Fitting an antibody to the strands of a DUF4307 protein

How does a binder hold on to a surface made mostly of β-strands? The site on our target, a DUF4307 domain-containing protein from Actinomycetota, mixes positive charges, small polar side chains and scattered hydrophobic groups. A partner must repay the cost of stripping water from the polar groups while fitting closely over the rest.

Target sequence: MTIDVSAEDEADSRPRLSARAWWAVSAGLAVLIALSSWWGWTVAHQPVRWQDVGFKIISPTQARVTYDVFLYSESPVTCHLRALNTRYDEVGVATQHIDPAAGKAQRLTVTLATTEEATTAVVHYCEASS

Starting antibody Fv: VH: QVQLQESGAEVMKPGASVKISCKATGYTITDYLMEWVKQRPGHGLEWIGEIDVERGIIYYNEKFKGKATFTADTSSNTAYMQLSSLTSEDSAVYYCARFDGDHAYWGQGTTLTVSS VL: DIELTQSPATLSVTPGDSVSLSCRASQSVGYILHWYQQKSHESPRLLIKYATKLQSGIPSRFSGSGSGTDFTLSINSVETEDFGMYFCQQGLVLPFTFGGGTKLEIK

Predicted starting complex, target first:
Amino acid sequence: MTIDVSAEDEADSRPRLSARAWWAVSAGLAVLIALSSWWGWTVAHQPVRWQDVGFKIISPTQARVTYDVFLYSESPVTCHLRALNTRYDEVGVATQHIDPAAGKAQRLTVTLATTEEATTAVVHYCEASS
Amino acid sequence: QVQLQESGAEVMKPGASVKISCKATGYTITDYLMEWVKQRPGHGLEWIGEIDVERGIIYYNEKFKGKATFTADTSSNTAYMQLSSLTSEDSAVYYCARFDGDHAYWGQGTTLTVSS
Amino acid sequence: DIELTQSPATLSVTPGDSVSLSCRASQSVGYILHWYQQKSHESPRLLIKYATKLQSGIPSRFSGSGSGTDFTLSINSVETEDFGMYFCQQGLVLPFTFGGGTKLEIK
Repeated sequence: MTIDVSAEDEADSRPRLSARAWWAVSAGLAVLIALSSWWGWTVAHQPVRWQDVGFKIISPTQARVTYDVFLYSESPVTCHLRALNTRYDEVGVATQHIDPAAGKAQRLTVTLATTEEATTAVVHYCEASS
Repeated sequence: QVQLQESGAEVMKPGASVKISCKATGYTITDYLMEWVKQRPGHGLEWIGEIDVERGIIYYNEKFKGKATFTADTSSNTAYMQLSSLTSEDSAVYYCARFDGDHAYWGQGTTLTVSS
Repeated sequence: DIELTQSPATLSVTPGDSVSLSCRASQSVGYILHWYQQKSHESPRLLIKYATKLQSGIPSRFSGSGSGTDFTLSINSVETEDFGMYFCQQGLVLPFTFGGGTKLEIK
């Protein structure tokens, strides 16, 4: 009756790949895990989020945007809005400071002056300032 | 050509309600937002809110929520503001207006006097 | 809410003088600031739109300047018809707000 031999030998024979190929696979997985973890951490710690609620074209020279902003840090936030024509040219822009004293979640309605009639108006982006 | 004609002056008792009308001529009230403004001596001008008649959307200044109610009748091209539970603080001149970026059109003003 | 502070509260001048009226906002309103004139027993009249643009039908002696938080209405060579109340209004963010006004009166 053969005994045992597979247990000891398996400890030394576990690498079916060369040591260099095993390191390459392990290094690649470690890099992917690190990048995924870092990416997930940066997404979870964004200082501000926003979403468009709606817009209205008031006249050939005026548009209005309603949007929500969500503050996740104490940093001052500034939102940049734009109005576009049918060619996607920016025909109006506006900048709105977000007062954190008004709450962590705010709904704001902002007016944009336009140089020609817009067809849409949106929040371009919001940013935390230094 | 654009004109906003408000209803006449009102004298009311505390606790009553009043409805101020604003008839637009020279344009259709569904095409532009209608603004309402209060003017009281010593307190300046206060924006009450606005109505988007086309979409049925109303924005009230927080100071006037529960006090003012906006409505409109497209068949008569007339906007309305109702003020409820009147007090002496509501004695003022009330304007309807259109602020469209190119022009500012104002009604002639409706004087409301609330006296006990 | 954005507060608009106008100064001076009263400005007494002789016809022919040139004057400047100030409006300061509690936070930036960009260029979306408008100037109105209101005479006794009348509705307000738009003078200057978007801080600097003269409304049609308004005499060229009126001009506006400024952006952000500090704005100025200038009247070059005041005429007797110019006496009355002047106020600024921000049109950027709801709720719209008005300044307390500057009374221009004859000395």

All structures and binding outcomes here are computed, and none has been measured. Binder residues carry HC or LC for the heavy or light chain, numbered sequentially along each, and residues without a prefix belong to the target. Each design is compared with the parent, the best design so far.

At the start, the HC CDR-H2 loop faces K56 and R64, HC CDR-H3 reaches S59 and T61, and LC CDR-L3 makes backbone hydrogen bonds with T109 and T111.

Should we expect HC D100W to be a downgrade from the parent?

Result: Yes, a large predicted downgrade. In the parent, this CDR-H3 aspartate hydrogen-bonds to S59 through its backbone. With tryptophan, the model finds no reliable binding arrangement. A backbone bond could in principle survive an edit, so the likelier trouble is the bulky indole or the lost charge.

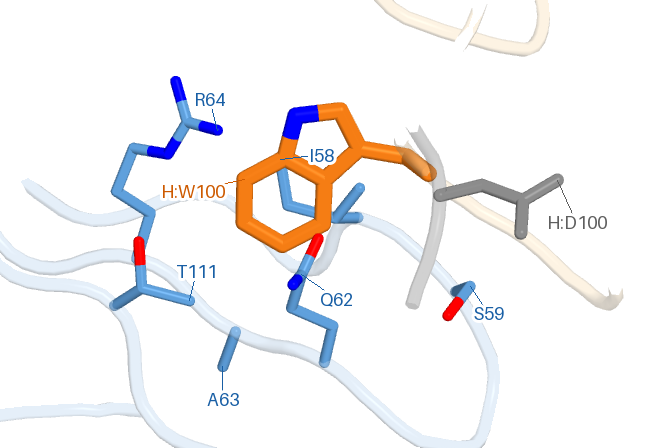
HC D100W is overlaid on the parent's pose near I58, S59, Q62 and R64, with the old side chain gray, the new one orange and the target's residues blue. Here and below, any dashes link polar atoms that lie close in one sampled model; the description keeps to bonds found in a majority of the models.

What is the predicted binding verdict on LC I32A?

Result: Favorable, with stronger binding expected. The CDR-L1 isoleucine only grazes T111 and A113, and alanine makes no lasting contact. LC Q27 now rests against H97, while LC G91 and LC L92 each lose a backbone hydrogen bond to T111. These contacts do not readily explain the gain, though a smaller side chain may let the light chain settle more comfortably. The edit is carried forward.

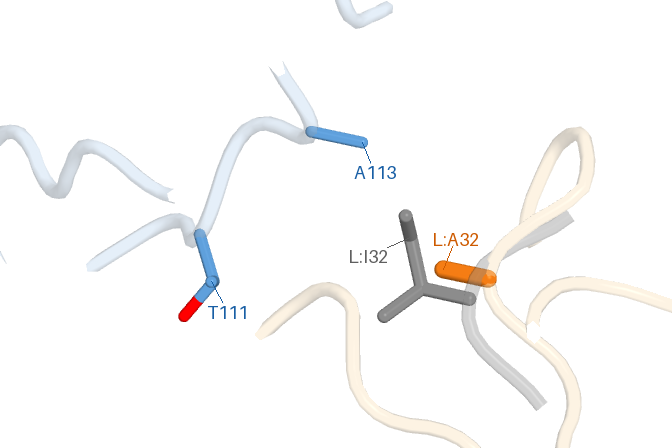
LC I32A is shown with target T111 and A113.

Is HC D52N + LC Y50H expected to bind the target worse?

Result: Yes, far worse in the prediction. The parent's HC D52 forms a salt bridge with K56, while LC Y50 in CDR-L2 hydrogen-bonds to Q62 and lies against A113. The new design cannot be placed with confidence. Asparagine removes a charge and histidine shortens an aromatic side chain's reach, so either or both could be responsible.

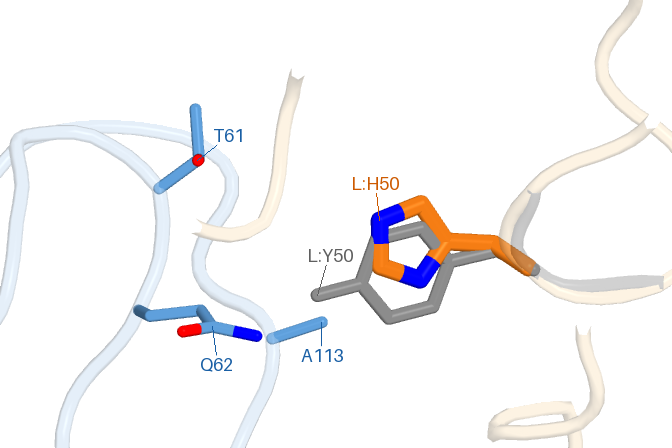
LC Y50H is overlaid on the parent's pose beside T61, Q62 and A113.

Will HC Y59N + HC D102H let the modelled binder engage the target more strongly?

Result: No, it is predicted to engage much less strongly. HC Y59 in CDR-H2 brushes T66 and T109, and asparagine loses even that. In CDR-H3, histidine gives up the aspartate's hydrogen bond to T61 and hardly meets it. HC R55 also loses its bond to the F55 backbone, and LC Q27 leaves H97. The disturbance spans both chains and cannot be assigned to one edit.

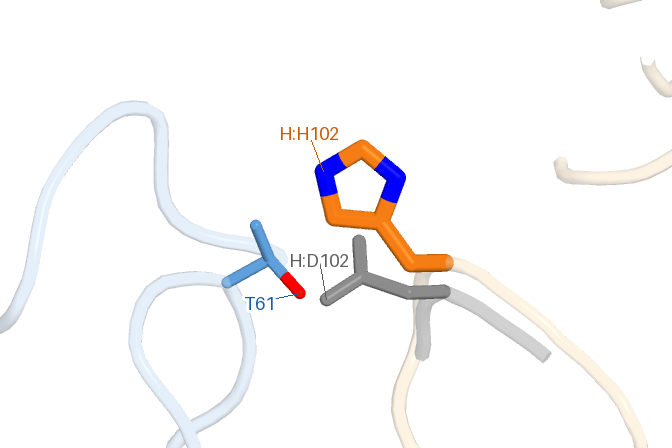
HC D102H is shown with target T61.

What should LC G91D do to complex formation?

Result: Complex formation is predicted to be disfavored. This CDR-L3 glycine sits just at the edge of T111. Aspartate skims Q62 and T111 without bonding to either. LC L94 gains contact with R64, but the heavy chain loses three interactions: HC E54 with K56, HC R55 with the F55 backbone and HC D102 with T61. An unpartnered carboxylate here may push the interface out of alignment.

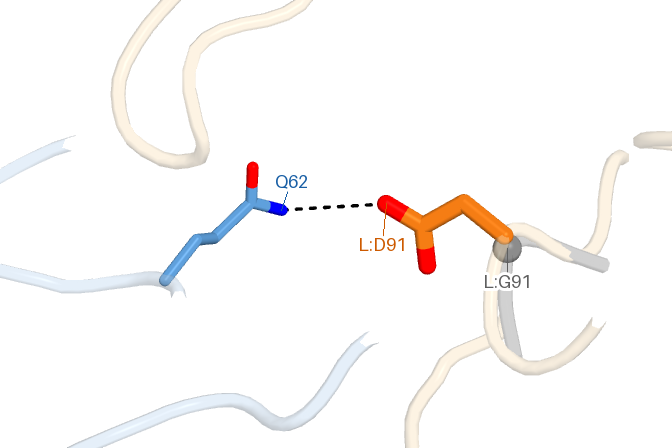
LC G91D is shown with target Q62.

Does HC D102Y + LC F96K count as a predicted downgrade?

Result: Yes, and a steep one. The parent has HC D102 bonded to T61, and LC F96 in CDR-L3 lightly meeting R64 and T111. No dependable pose emerges for the pair of edits. Lysine near R64 could be repelled, and tyrosine may be too large beside T61, but this design cannot separate the two.

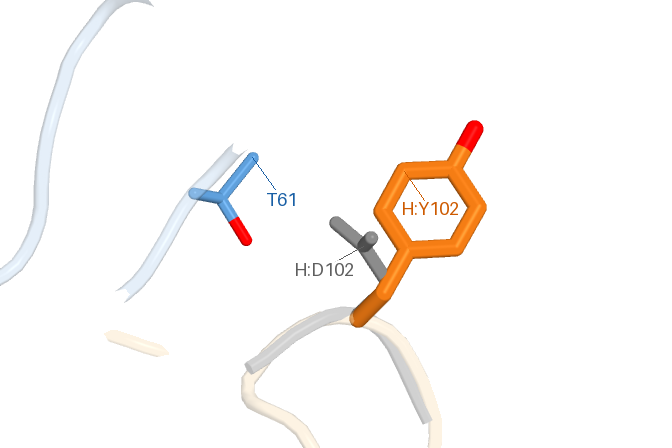
HC D102Y is overlaid on the parent's pose beside T61.

What verdict does the model give on LC L94I?

Result: Unfavorable, with weaker binding predicted. Both leucine and isoleucine lie against T109 and share a backbone hydrogen bond with it. The only contact lost is elsewhere, between LC Q27 and H97. The local contacts leave the result unexplained, although branching closer to the backbone might subtly reshape CDR-L3.

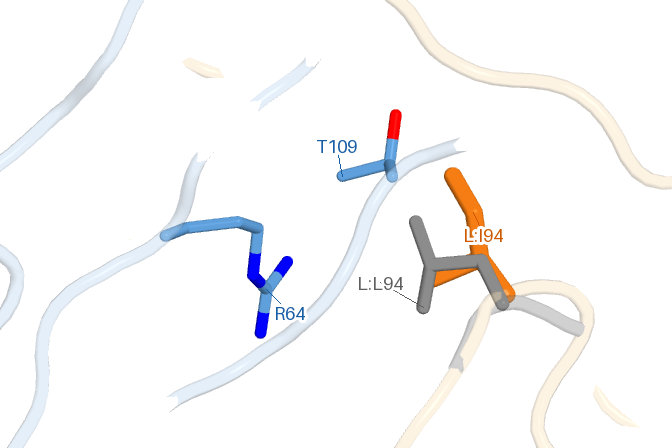
LC L94I is shown with target R64 and T109.

Is HC R55D likely to bind the target worse?

Result: No, it is predicted to bind better. The CDR-H2 arginine hydrogen-bonds to the F55 backbone, but it also presses its positive charge close to K56. Aspartate forms a salt bridge with that lysine instead. LC L94 gains contact with R64, and HC D102 loses its bond to T61. Turning repulsion into attraction plausibly outweighs the two lost hydrogen bonds. This design becomes the parent.

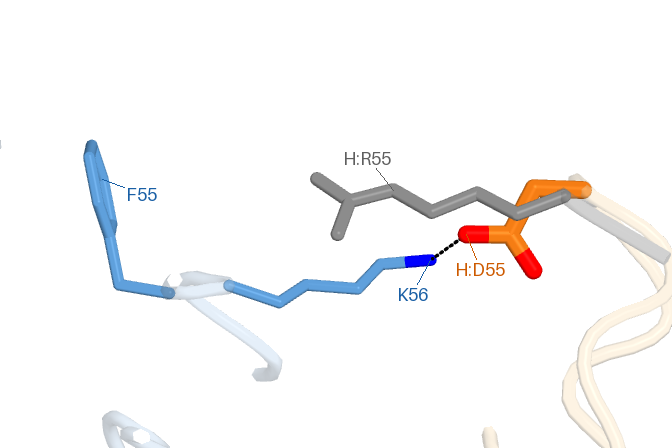
HC R55D is shown with target F55 and K56.

Should LC L92F let the binder engage the target more strongly?

Result: Yes, stronger engagement is predicted. Leucine at this CDR-L3 position rests on V110. Phenylalanine keeps that contact and the backbone pairing with T111, and also reaches A94 and Q96. Next door, LC V93 shifts from Q96 to V110. The broad ring appears to cover more of the strand surface without disturbing the backbone, and the edit is kept.

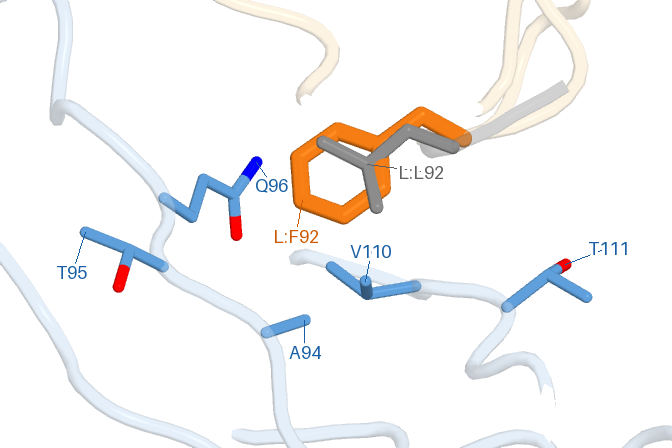
LC L92F is shown with target A94, T95, Q96, V110 and T111.

How is LC G30D expected to affect complex formation?

Result: It is predicted to leave complex formation essentially unaffected. The CDR-L1 glycine has no persistent contact, and aspartate only brushes the target's V93, A94 and T95. LC S28 comes to rest on H97. The new charge finds no partner, which may be why it adds little, and the parent stays.

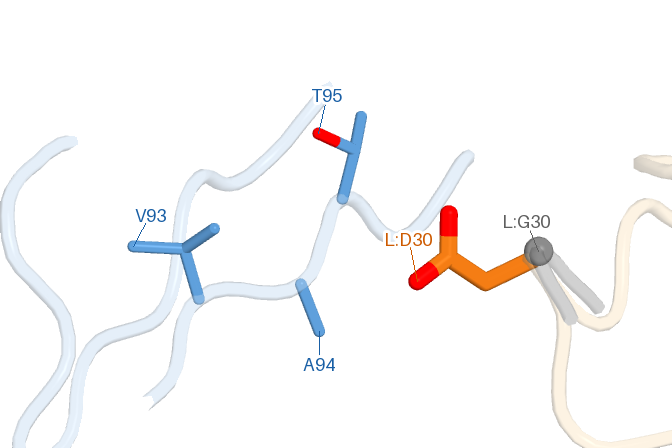
LC G30D is shown with target V93, A94 and T95.

Should HC D55P be considered a downgrade in the model?

Result: Yes, it is a predicted downgrade. Proline gives up the salt bridge with K56 and makes no stable contact of its own. HC E54 loses its bridge too, although HC D52 packs closer to the lysine. Since aspartate outperforms both arginine and proline, the negative charge itself seems valuable, though proline may also distort the loop.

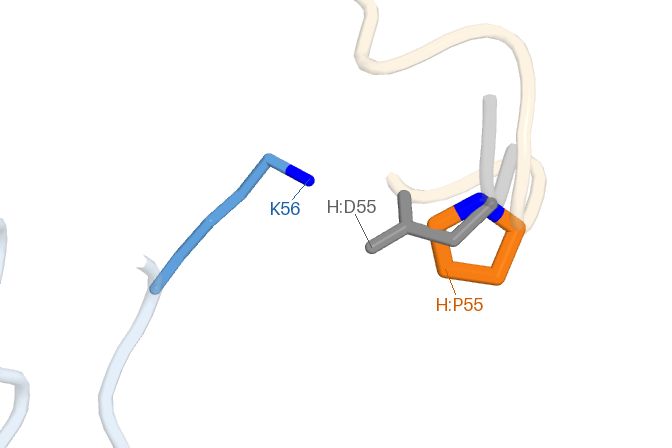
HC D55P is shown with target K56.

What is the computed binding verdict on HC Y59R?

Result: Indifferent, with no real change predicted. Tyrosine makes only glancing contact with T109, whereas arginine hydrogen-bonds to T66. Meanwhile LC L94 loses contact with R64. The gain and loss may cancel, and a new hydrogen bond also has to pay for the water it displaces. The edit is not kept.

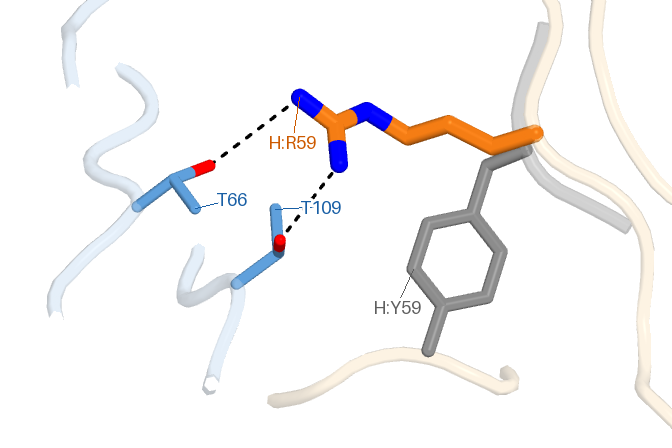
HC Y59R is shown with target T66 and T109.

Do we expect HC D52R to bind the target worse?

Result: Yes, the predicted binding is far worse. Aspartate forms a salt bridge with K56, and with arginine the model no longer settles on a trustworthy complex. A long, positive side chain facing the lysine is the probable cause. The earlier design containing HC D52N fits a need for negative charge here, though it also carried a second edit.

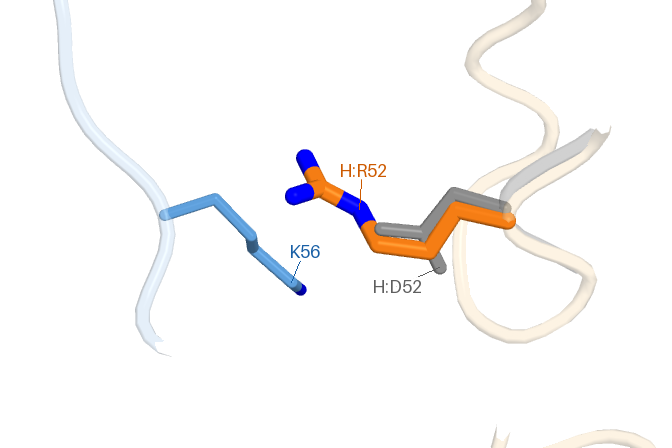
HC D52R is overlaid on the parent's pose beside K56.

Will HC I57D + LC Q27N give stronger engagement in the model?

Result: Yes, the binder is predicted to engage more strongly. HC I57 in CDR-H2 has no regular contact, while aspartate bridges to K56, and HC E54 loses its own bridge. In CDR-L1, glutamine skims H97 and D99, whereas the shorter asparagine hydrogen-bonds to the H97 backbone. LC S28 also settles against H97. Either edit could supply the gain, and both are carried forward.

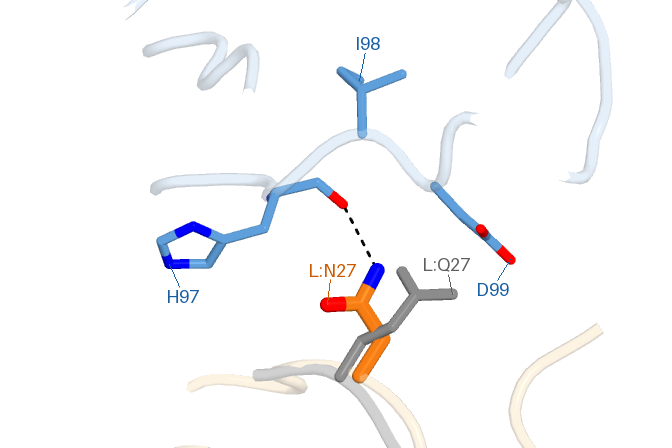
LC Q27N is shown with target H97, I98 and D99.

What effect on complex formation would you predict for LC S28K?

Result: Complex formation is predicted to stay about the same. Serine and lysine both lie against H97 at this CDR-L1 position. The added length and charge bring no new interaction, perhaps because they extend into solvent. The parent stays.

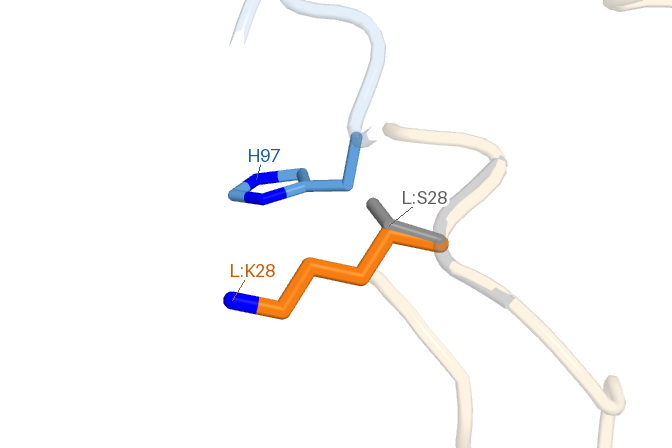
LC S28K is shown with target H97.

The best design overall carries HC R55D + HC I57D + LC Q27N + LC I32A + LC L92F. It is predicted to bind far better than the start, with a confidently modelled interface.

Final sequence: VH: QVQLQESGAEVMKPGASVKISCKATGYTITDYLMEWVKQRPGHGLEWIGEIDVEDGDIYYNEKFKGKATFTADTSSNTAYMQLSSLTSEDSAVYYCARFDGDHAYWGQGTTLTVSS VL: DIELTQSPATLSVTPGDSVSLSCRASNSVGYALHWYQQKSHESPRLLIKYATKLQSGIPSRFSGSGSGTDFTLSINSVETEDFGMYFCQQGFVLPFTFGGGTKLEIK

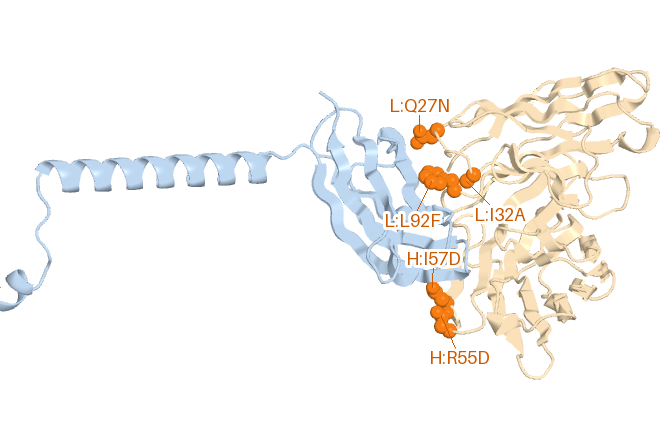
The final complex is shown with the target pale blue, the binder pale orange and the side chains that differ from the start as orange spheres.

So what does this target want? The predictions favor an acidic CDR-H2, with aspartates at HC 52, 55 and 57 around K56, and HC E50 paired with R64. They favor a CDR-L3 that pairs its backbone with T109 and T111, with an aromatic ring at LC 92 over A94, Q96 and V110, and leucine rather than isoleucine at LC 94. A small side chain suits LC 32. The best model also has LC N27 bonded to the H97 backbone, LC Y50 meeting Q62 and A113, and HC L33 against I58, though none of these is tested alone.

The predictions disfavor positive charge facing K56, proline at HC 55, tryptophan at HC 100 and aspartate at LC 91. Larger rings at HC 102 are suspect, but appear only in paired edits. The charges tried at LC 28, LC 30 and HC 59 form no salt bridge and bring no predicted gain.